# Substitutions in a minibinder against CutA

The target is the bacterial cation tolerance protein CutA.

Target sequence: MEDQAIVVLVTAPDMETGREIGRILVEKKLAACANVISPVNSLFTWEGKINDEQEVLLIIKSRLSIFQDRLLPAILELHPYQVPEVLALPVLVGNPAYLEWIAESTAGEL

Starting binder sequence: HLSEKQKTMIRKLRILLRVLRRALESGNIQAQKRVASEQLALLKKGGVISEKEFEEMKAEVRKEEEQSFYEKMFDKFLEILEKMEAQ

This is the structural model for those sequences.
């Protein structure tokens, strides 16, 4: 029953997109919580040149067991980019009550 | 009427147009190129443009450095979106 809590990092092109993704994931119980942070300057090489784009960062709290089959596909369905940044990090330790809340808030759909 | 797949594509096209508009307003050519490339890939995936059309337009985006080109692409993408929404 208990499952590894994860934080999933997703960049989105603007606040409206980030908020929409976060809202839908929480509504579907695929995330317990989504923070949307702006501004984020994304610096990267694309086709041999440095891009500097202003984006937003989602910090998504969820569970490892639903990542591959439910959470990731939902994010990919919502995200406008072909290869969006989606990275899951394990929560090493945390407030036990909060970790329990993550599990409860994402339990109920299979 | 619109399928769920078409609704998803319309939603994504609308987002990418908003992002391209912002890149045009800022004069950020590299962002214009990247967002235009994302829009072309989406249109190809949705069957709106052929593989041949995609490869031709992708090659143009790689070479084109004038903002007026991306302004024309914005207008074309908007026309496509409006046609899809009119269903």
């Amino acid at each position: 029953m208990e499952d590894q809590a994860i934080v999933v990092l997703v960049t989105a092109p603007d606040m409206e997109t980030g908020r929409e993704i976060g809202r839908i994931l929480v509504e579907k119980k695929l995330a317990a919580c989504a923070n949307v942070i702006s501004p984020v300057n994304s610096l990267f090489t694309w086709e041999g040149k440095i891009n500097d784009e202003q984006e937003v960062l989602l910090i998504i709290k969820s569970r490892l067991s639903i990542f591959q089959d439910r959470l990731l596909p939902a994010i990919l369905e919502l995200h406008p980019y072909q290869v969006p940044e989606v990275l899951a990090l394990p929560v090493l330790v945390g407030n036990p009550a909060y970790l329990e809340w993550i599990a409860e808030s994402t339990a109920g759909e299979l | 009427h619109l399928s769920e797949k078409q609704k998803t594509m319309i939603r994504k096209l609308r987002i990418l147009l908003r992002v391209l508009r912002r890149a045009l307003e800022s004069g950020n050519i590299q962002a214009q190129k990247r967002v235009a490339s994302e829009q072309l890939a989406l249109l190809k995936k949705g069957g709106v443009i052929s593989e041949k059309e995609f490869e031709e337009m992708k090659a143009e985006v790689r070479k084109e450095e004038e903002q007026s080109f991306y302004e024309k692409m914005f207008d074309k993408f908007l026309e496509i979106l409006e046609k899809m929404e009119a269903q």

All structures and binding effects described here are computed estimates, which only experiments could confirm.

## Arg11 to Leu and Glu38 to Asp

What happens when the binder's first helix trades an arginine for leucine and its second takes a shorter acid? The mutant ranks far worse than the starting design, which remains the reference, the best design so far.

Arg11 forms a salt bridge with target Glu20, lies against target Leu78 and hydrogen-bonds to its backbone. Leucine can form neither polar link and finds no lasting partner. Asp38 only grazes target Tyr81 and Gln82, whereas Glu38 rests on the former and hydrogen-bonds to the latter's backbone. Both losses may contribute.

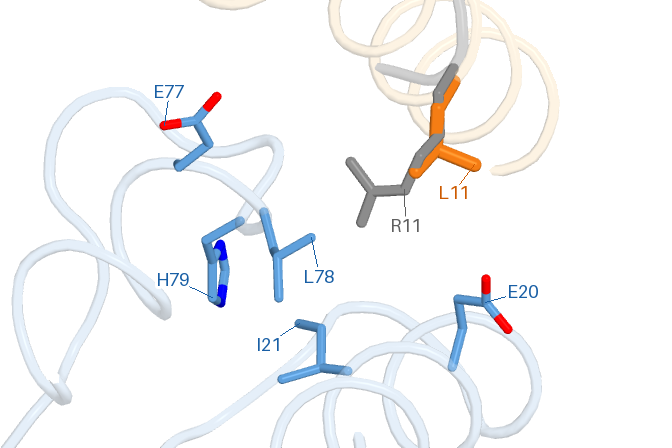
Arg11 to Leu, with the old side chain gray, the new one orange, and target residues, including Glu20 and Leu78, blue. Only one of the repeated predictions is pictured each time, with dashes for its possible hydrogen bonds; some don't hold up in repeat predictions, and the text doesn't count them.

## Lys12 to Glu, Lys33 to Arg and Glu38 to Phe

How does the binder take a charge reversal, a swap of bases and a new ring? Predicted affinity decreases sharply.

No reliable bound arrangement emerges, so the new contacts are unknown. In the reference, Lys12 hydrogen-bonds to the backbone of target Leu76, Glu77 and His79, where a helix ends. Such sites generally suit a positive charge, making glutamate a plausible culprit, although Phe38 also lacks the polar group that Glu38 uses.

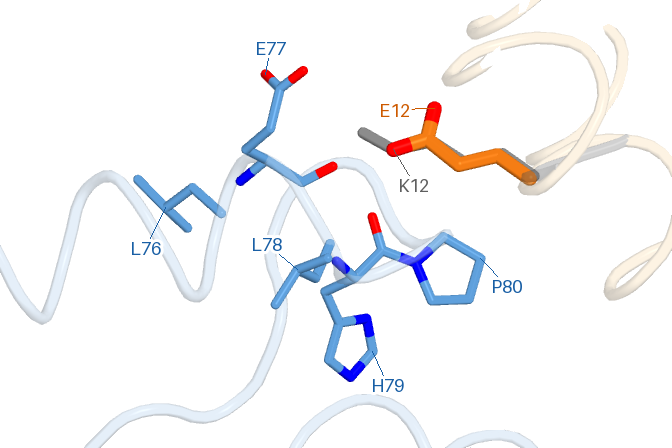
Lys12 to Glu, overlaid on the reference pose beside target Leu76, Glu77 and His79.

## Arg11 to Phe and Arg34 to Tyr

Can aromatic rings stand in for two binder arginines? This mutant underperforms in silico by a wide margin.

Both rings find packing partners, Phe11 at target Glu20 and Leu78, and Tyr34 at target Phe44, Trp46 and Tyr81. However, the salt bridges to target Glu20 and Glu53 disappear, along with several hydrogen bonds. Arginine offers both a packing surface and a charge, and the surface alone seems insufficient.

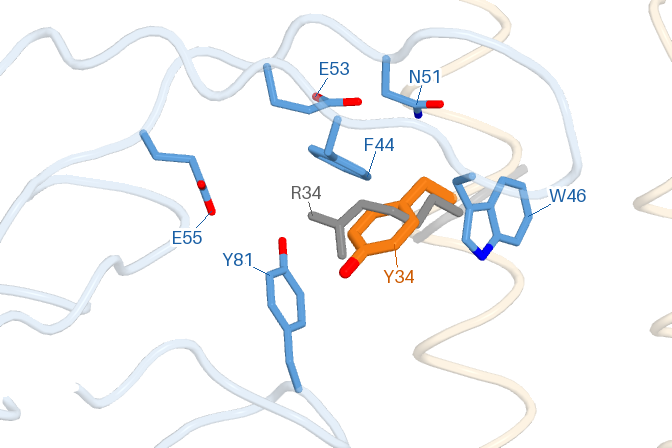
Arg34 to Tyr among target Phe44, Trp46, Glu53 and Tyr81.

## Ile15 to Arg, Val19 to Met and Arg34 to Val

What if two side chains grow on the binder's first helix while one shrinks on the second? The combination is predicted to be very harmful.

The mutant cannot be placed on the target with confidence. In the reference, Ile15 sits against target Thr17 and Pro80, and Val19 against target Pro13. Longer residues might crowd these spots, while valine could not reproduce the polar bonds of Arg34.

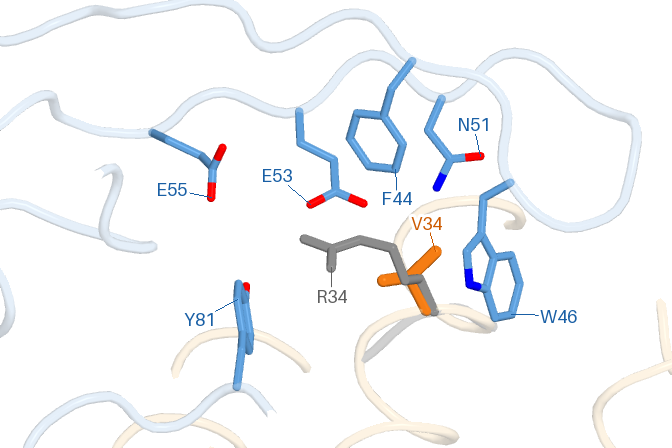
Arg34 to Val, superimposed on the reference pose near target Phe44, Trp46, Glu53 and Tyr81.

## Thr8 to Phe, Lys33 to Tyr and Ser37 to Thr

How do two rings and an extra methyl group affect the binder? The mutant ranks worse than the reference.

Tyr33 and Thr37 still touch target Trp46, and Tyr33 adds a hydrogen bond to target Glu47. Phe8 trades a hydrogen bond with target Glu77 for packing, and binder Gln30 loses its backbone hydrogen bond to target Asn51. These mixed changes do not clearly explain the decline.

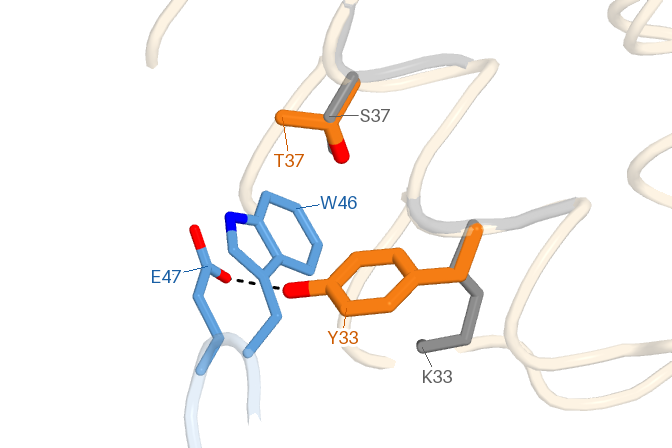
Lys33 to Tyr and Ser37 to Thr beside target Trp46 and Glu47.

## Leu16 to Ser, Glu38 to Asp and Ala41 to Gly

What follows from trimming these three binder side chains? Predicted affinity decreases steeply.

Leu16 covers target Pro80 and Tyr81, a contact that serine gives up. Gly41 hardly reaches target Gln82, and binder Arg34 lets go of target Tyr81. Asp38 keeps its packing and hydrogen bond here, so the likelier cause is lost cover over the target's proline and tyrosine rings. Glycine may also destabilize the second helix.

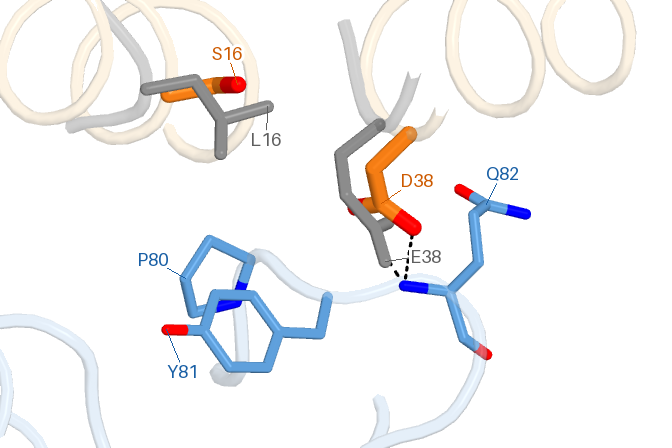
Glu38 to Asp and Leu16 to Ser around target Pro80, Tyr81 and Gln82.

## Arg34 to Leu and Glu65 to Lys

How does a leucine on the binder's second helix fare alongside a charge reversal in a loop? The pair underperforms badly in silico.

Leu34 still meets target Phe44 and Trp46 but loses target Glu53 and Tyr81. Lys65 gives up the salt bridge from Glu65 to target Lys49. As with tyrosine, partial packing at position 34 appears a poor substitute for arginine, though the loop change may share the blame.

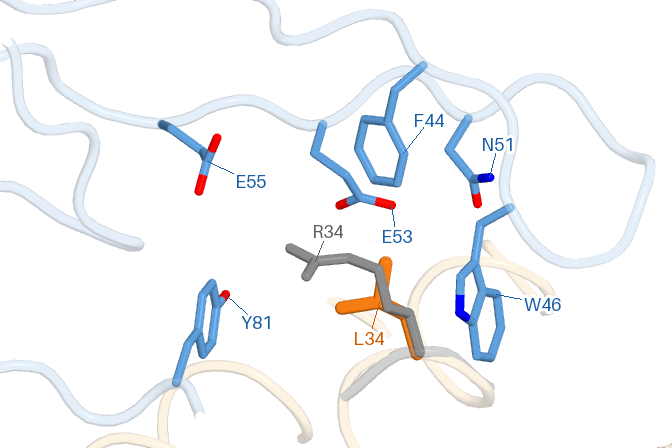
Arg34 to Leu with target Phe44, Trp46, Glu53 and Tyr81.

## Arg18 to Phe, Glu38 to Asp and Ala41 to Asn

Where does a ring on the first helix, with two small polar residues on the second, leave the design? It becomes a much poorer predicted binder.

Arg18 forms salt bridges with target Asp14 and Glu16 and a hydrogen bond with target Thr17. Phenylalanine merely brushes that aspartate and probably suits the acidic patch poorly. Asp38 also loses the hydrogen bond to target Gln82, while Asn41 stays in contact with that residue.

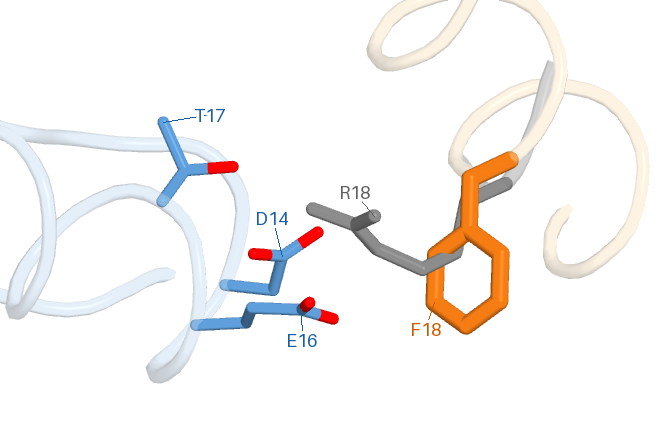
Arg18 to Phe near target Asp14, Glu16 and Thr17.

## Leu16 to Gln, Arg18 to Gln and Glu65 to Val

Does the binder accept two glutamines in its first helix and a valine in a loop? The mutant ranks far worse.

Gln16 hydrogen-bonds to the backbone of target Pro80 but loses the leucine's packing. Gln18 scarcely reaches target Asp14 and Glu16, and Val65 leaves target Lys49. One new hydrogen bond apparently cannot repay the lost nonpolar contact and salt bridges.

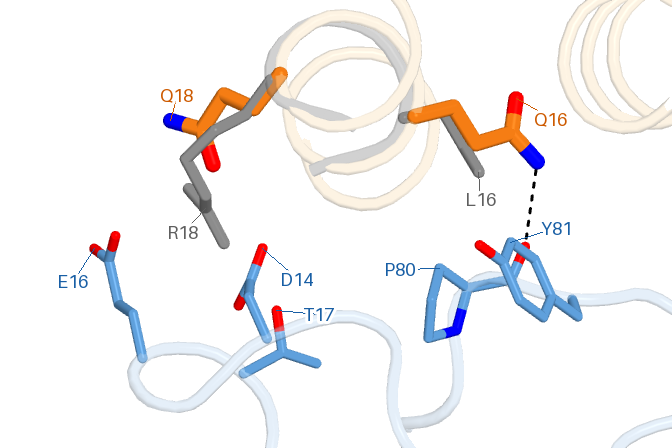
Arg18 to Gln and Leu16 to Gln with target Asp14, Glu16, Pro80 and Tyr81.

## Glu4 to Arg, Gln30 to Arg and Ala31 to Arg

What do three more arginines do for the binder? Predicted affinity increases, and this mutant becomes the reference, carrying all three substitutions forward.

Glu4 has no stable target partner, but Arg4 forms a salt bridge with target Glu77. Like the glutamine it replaces, Arg30 contacts target Lys49 and Asn51, and it adds packing against target Trp46 and a hydrogen bond to that residue's backbone. Where Ala31 simply touches target Glu53, Arg31 also forms a salt bridge with it and hydrogen-bonds to the backbone of target Pro13 and Gln54.

These gains seem to outweigh two costs at target Lys49: a like charge from Arg30 now lies nearby, and the salt bridge from binder Glu65 is gone. No single arginine can take the credit.

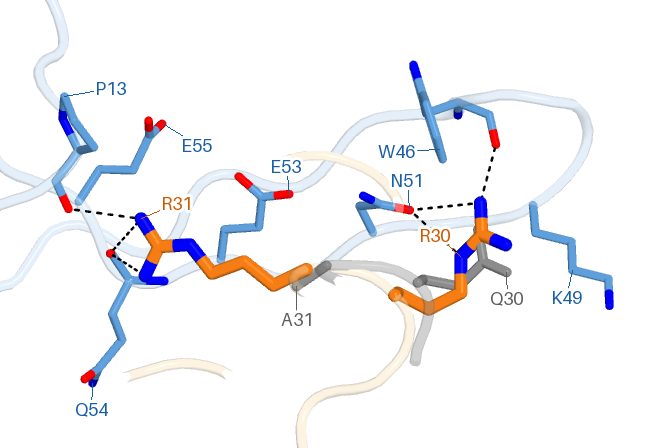
Gln30 to Arg and Ala31 to Arg among target Pro13, Trp46, Lys49, Asn51, Glu53 and Gln54.

## Ala41 to Leu and Lys45 to Asn

Do these changes late in the binder's second helix matter? They are predicted to be harmless, with no clear benefit, so the reference stands.

Leu41 rests against target Gln82 as alanine does, and position 45 only skims that residue in either form. This edge of the interface seems to have room for extra bulk without rewarding it.

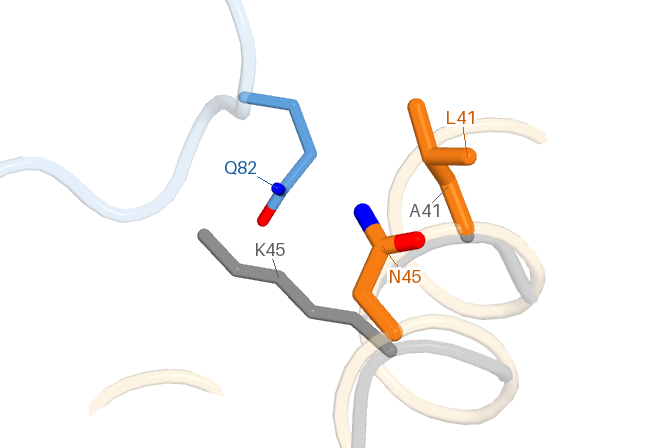
Ala41 to Leu and Lys45 to Asn beside target Gln82.

## Arg30 to His and Arg31 to Glu

What if two of the binder's new arginines become a histidine and an acid? The mutant underperforms the reference in silico.

His30 loses contact with target Trp46. Glu31 places a negative charge beside target Glu53, probably turning attraction into repulsion. Binder Arg22 takes over the backbone bonds to target Pro13 and Gln54 but abandons its salt bridges with target Asp14 and Glu16. This suggests that Arg31 frees Arg22 to pair with those acids.

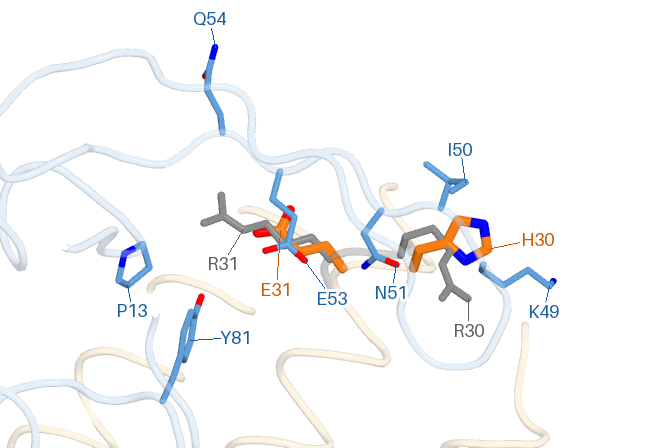
Arg30 to His and Arg31 to Glu near target Pro13, Lys49, Asn51 and Glu53.

## Leu16 to Val, Arg22 to Leu and Asn28 to Leu

How does the design respond to branched nonpolar residues at these three positions? The result is a far poorer predicted binder.

Its placement on the target is uncertain, leaving only the old contacts as a guide. Leucine side chains can supply neither the salt bridges of Arg22 nor the hydrogen bond from binder loop residue Asn28 to the backbone of target Asp52. Val16 may also fall short of target Pro80 and Tyr81.

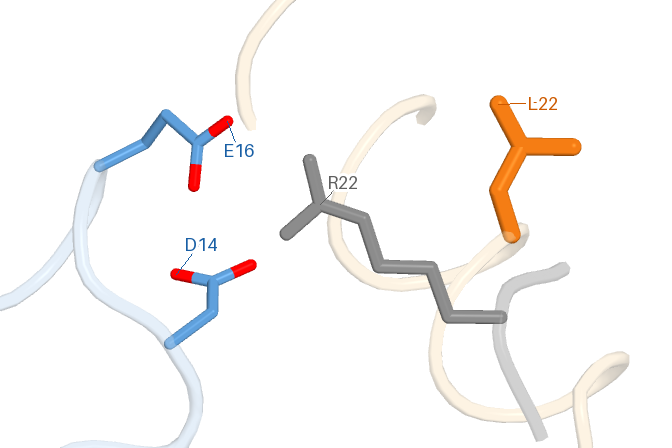
Arg22 to Leu, placed on the reference pose next to target Asp14 and Glu16.

## Leu16 to Phe, Val19 to Ala and Lys33 to Ser

What comes of enlarging one binder side chain and shrinking two? Together the substitutions are predicted to be strongly harmful.

There is no dependable model of this complex. Phe16 might be too bulky for the space beside target Pro80 and Tyr81, while Ala19 and Ser33 would offer less surface to target Pro13 and Trp46, respectively. These possibilities cannot be separated.

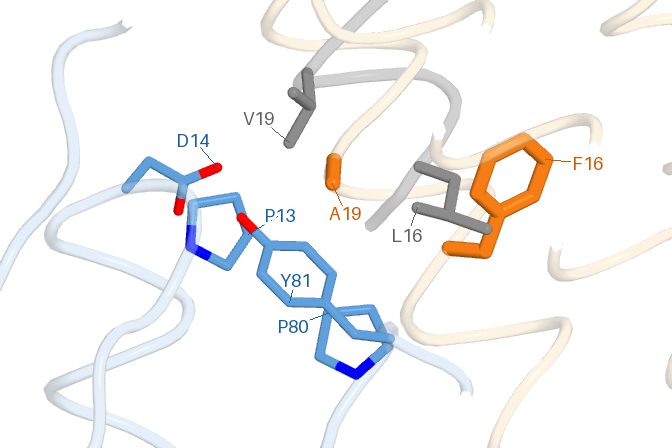
Val19 to Ala and Leu16 to Phe with target Pro13, Asp14, Pro80 and Tyr81.

## Arg18 to Phe and Glu38 to Lys

How does Phe18 fare when paired with a charge reversal on the binder's second helix? This mutant ranks much worse than the reference.

No convincing binding mode is found. Phe18 removes a charge that pairs with target Asp14, and lysine cannot accept a hydrogen bond as Glu38 presumably does from the backbone of target Gln82. Either change could be responsible.

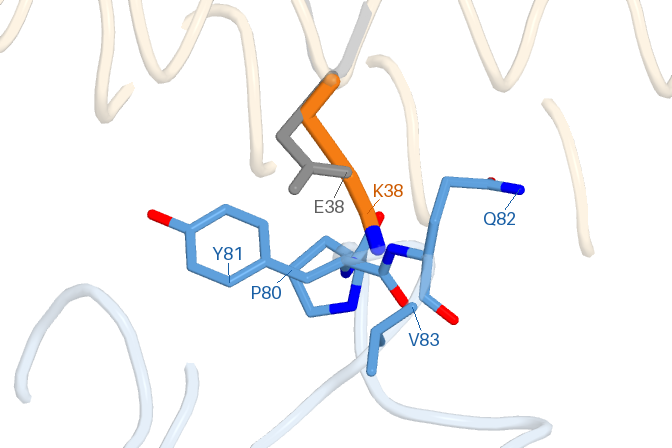
Glu38 to Lys, overlaid on the reference pose by target Pro80, Tyr81 and Gln82.

## Thr8 to Ile and Lys45 to Asn

What is the effect of removing a hydroxyl from the binder's first helix and a charge from its second? Predicted affinity stays about level, and neither substitution is kept.

Ile8 retains the threonine's packing against target Glu77 but loses its hydrogen bond, while Asn45 gains one to target Gln82. The changes may cancel, or each may matter little.

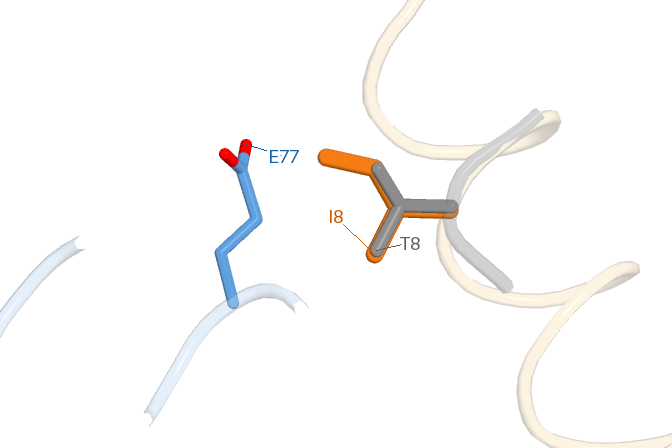
Thr8 to Ile beside target Glu77.

## Arg4 to Lys and Leu42 to Ile

Do two conservative swaps change the binder's standing? The mutant ranks about the same, leaving the reference in place.

Lys4 makes only glancing contact with target Glu77, in place of the arginine's salt bridge, and position 42 stays on the fringe near target Gln82. Binder Arg22 also loses its salt bridges. The contacts do not explain why this costs so little, but these particular charge pairs may be dispensable.

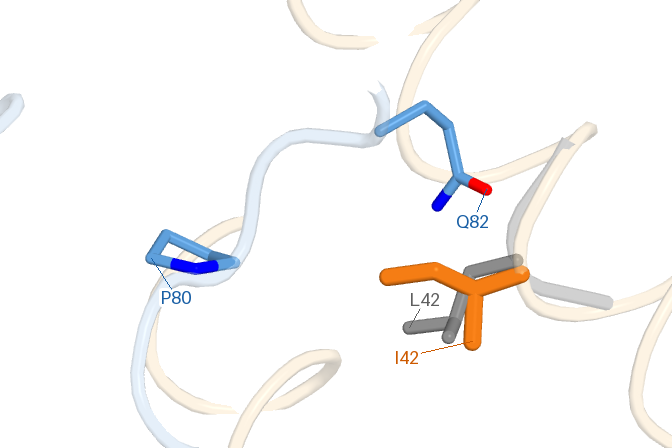
Leu42 to Ile near target Pro80 and Gln82.

## Thr8 to Ile and Gln39 to Ile

What happens with a new isoleucine on each of the binder's first two helices? The mutant outperforms the reference in silico and replaces it.

Ile8 again lies against target Glu77 without a hydrogen bond, and neither glutamine nor isoleucine at position 39 makes lasting contact with the target. The contacts therefore do not explain the gain. Since Ile8 brings no clear benefit alongside Asn45, Ile39 may contribute, perhaps by steadying the binder's fold, but it is never tested alone.

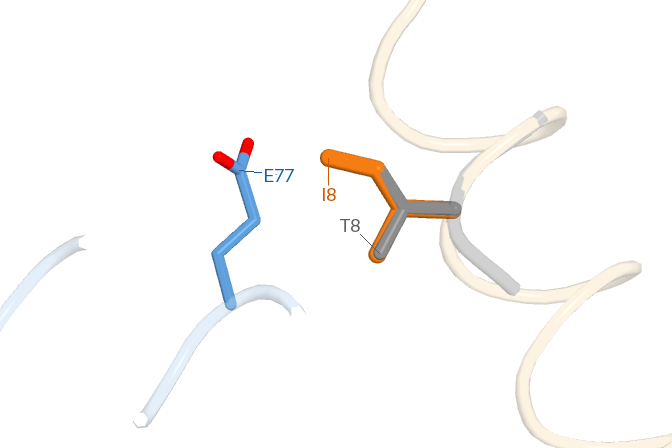
Thr8 to Ile next to target Glu77.

## What the predictions favor against CutA

The best design overall carries Glu4 to Arg, Thr8 to Ile, Gln30 to Arg, Ala31 to Arg and Gln39 to Ile. It ranks better than the start, and its interface is predicted with confidence.

Final binder sequence: HLSRKQKIMIRKLRILLRVLRRALESGNIRRQKRVASEILALLKKGGVISEKEFEEMKAEVRKEEEQSFYEKMFDKFLEILEKMEAQ

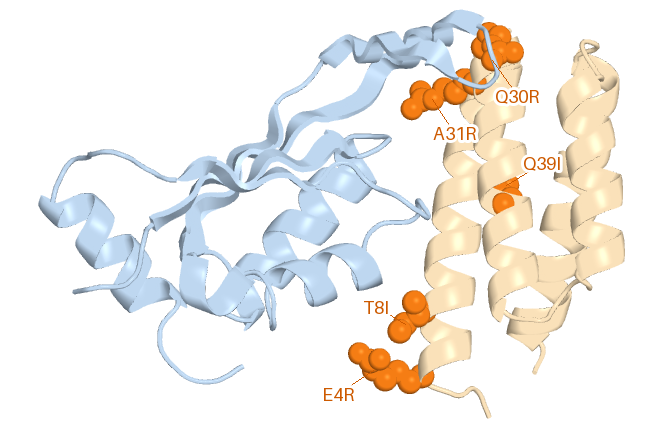
The whole final complex, with the target pale blue, the binder pale orange, and side chains that differ from the start as orange spheres.

The predictions favor long, positive side chains that reach the target's acids and backbone. On the binder's first helix, Arg11 pairs with target Glu20, Lys12 binds the backbone at the end of a target helix, and Arg18 and Arg22 face the patch around target Asp14. On the second, Arg31 and Arg34 engage target Glu53, while Arg30 and Arg34 also lie against the target's aromatic rings.

They also favor closely fitted nonpolar residues, with binder Ile15, Leu16 and Val19 covering target Pro13, Pro80 and Tyr81. Binder position 38 fares best as glutamate, which reaches the backbone of target Gln82, whereas positions 4, 8, 41, 42 and 45 tolerate some variation.

The predictions disfavor replacing the central arginines with neutral or aromatic residues, making Leu16 polar or changing its size, and placing acids at binder positions 12 or 31. Because every mutant combines substitutions, each of these preferences remains an inference.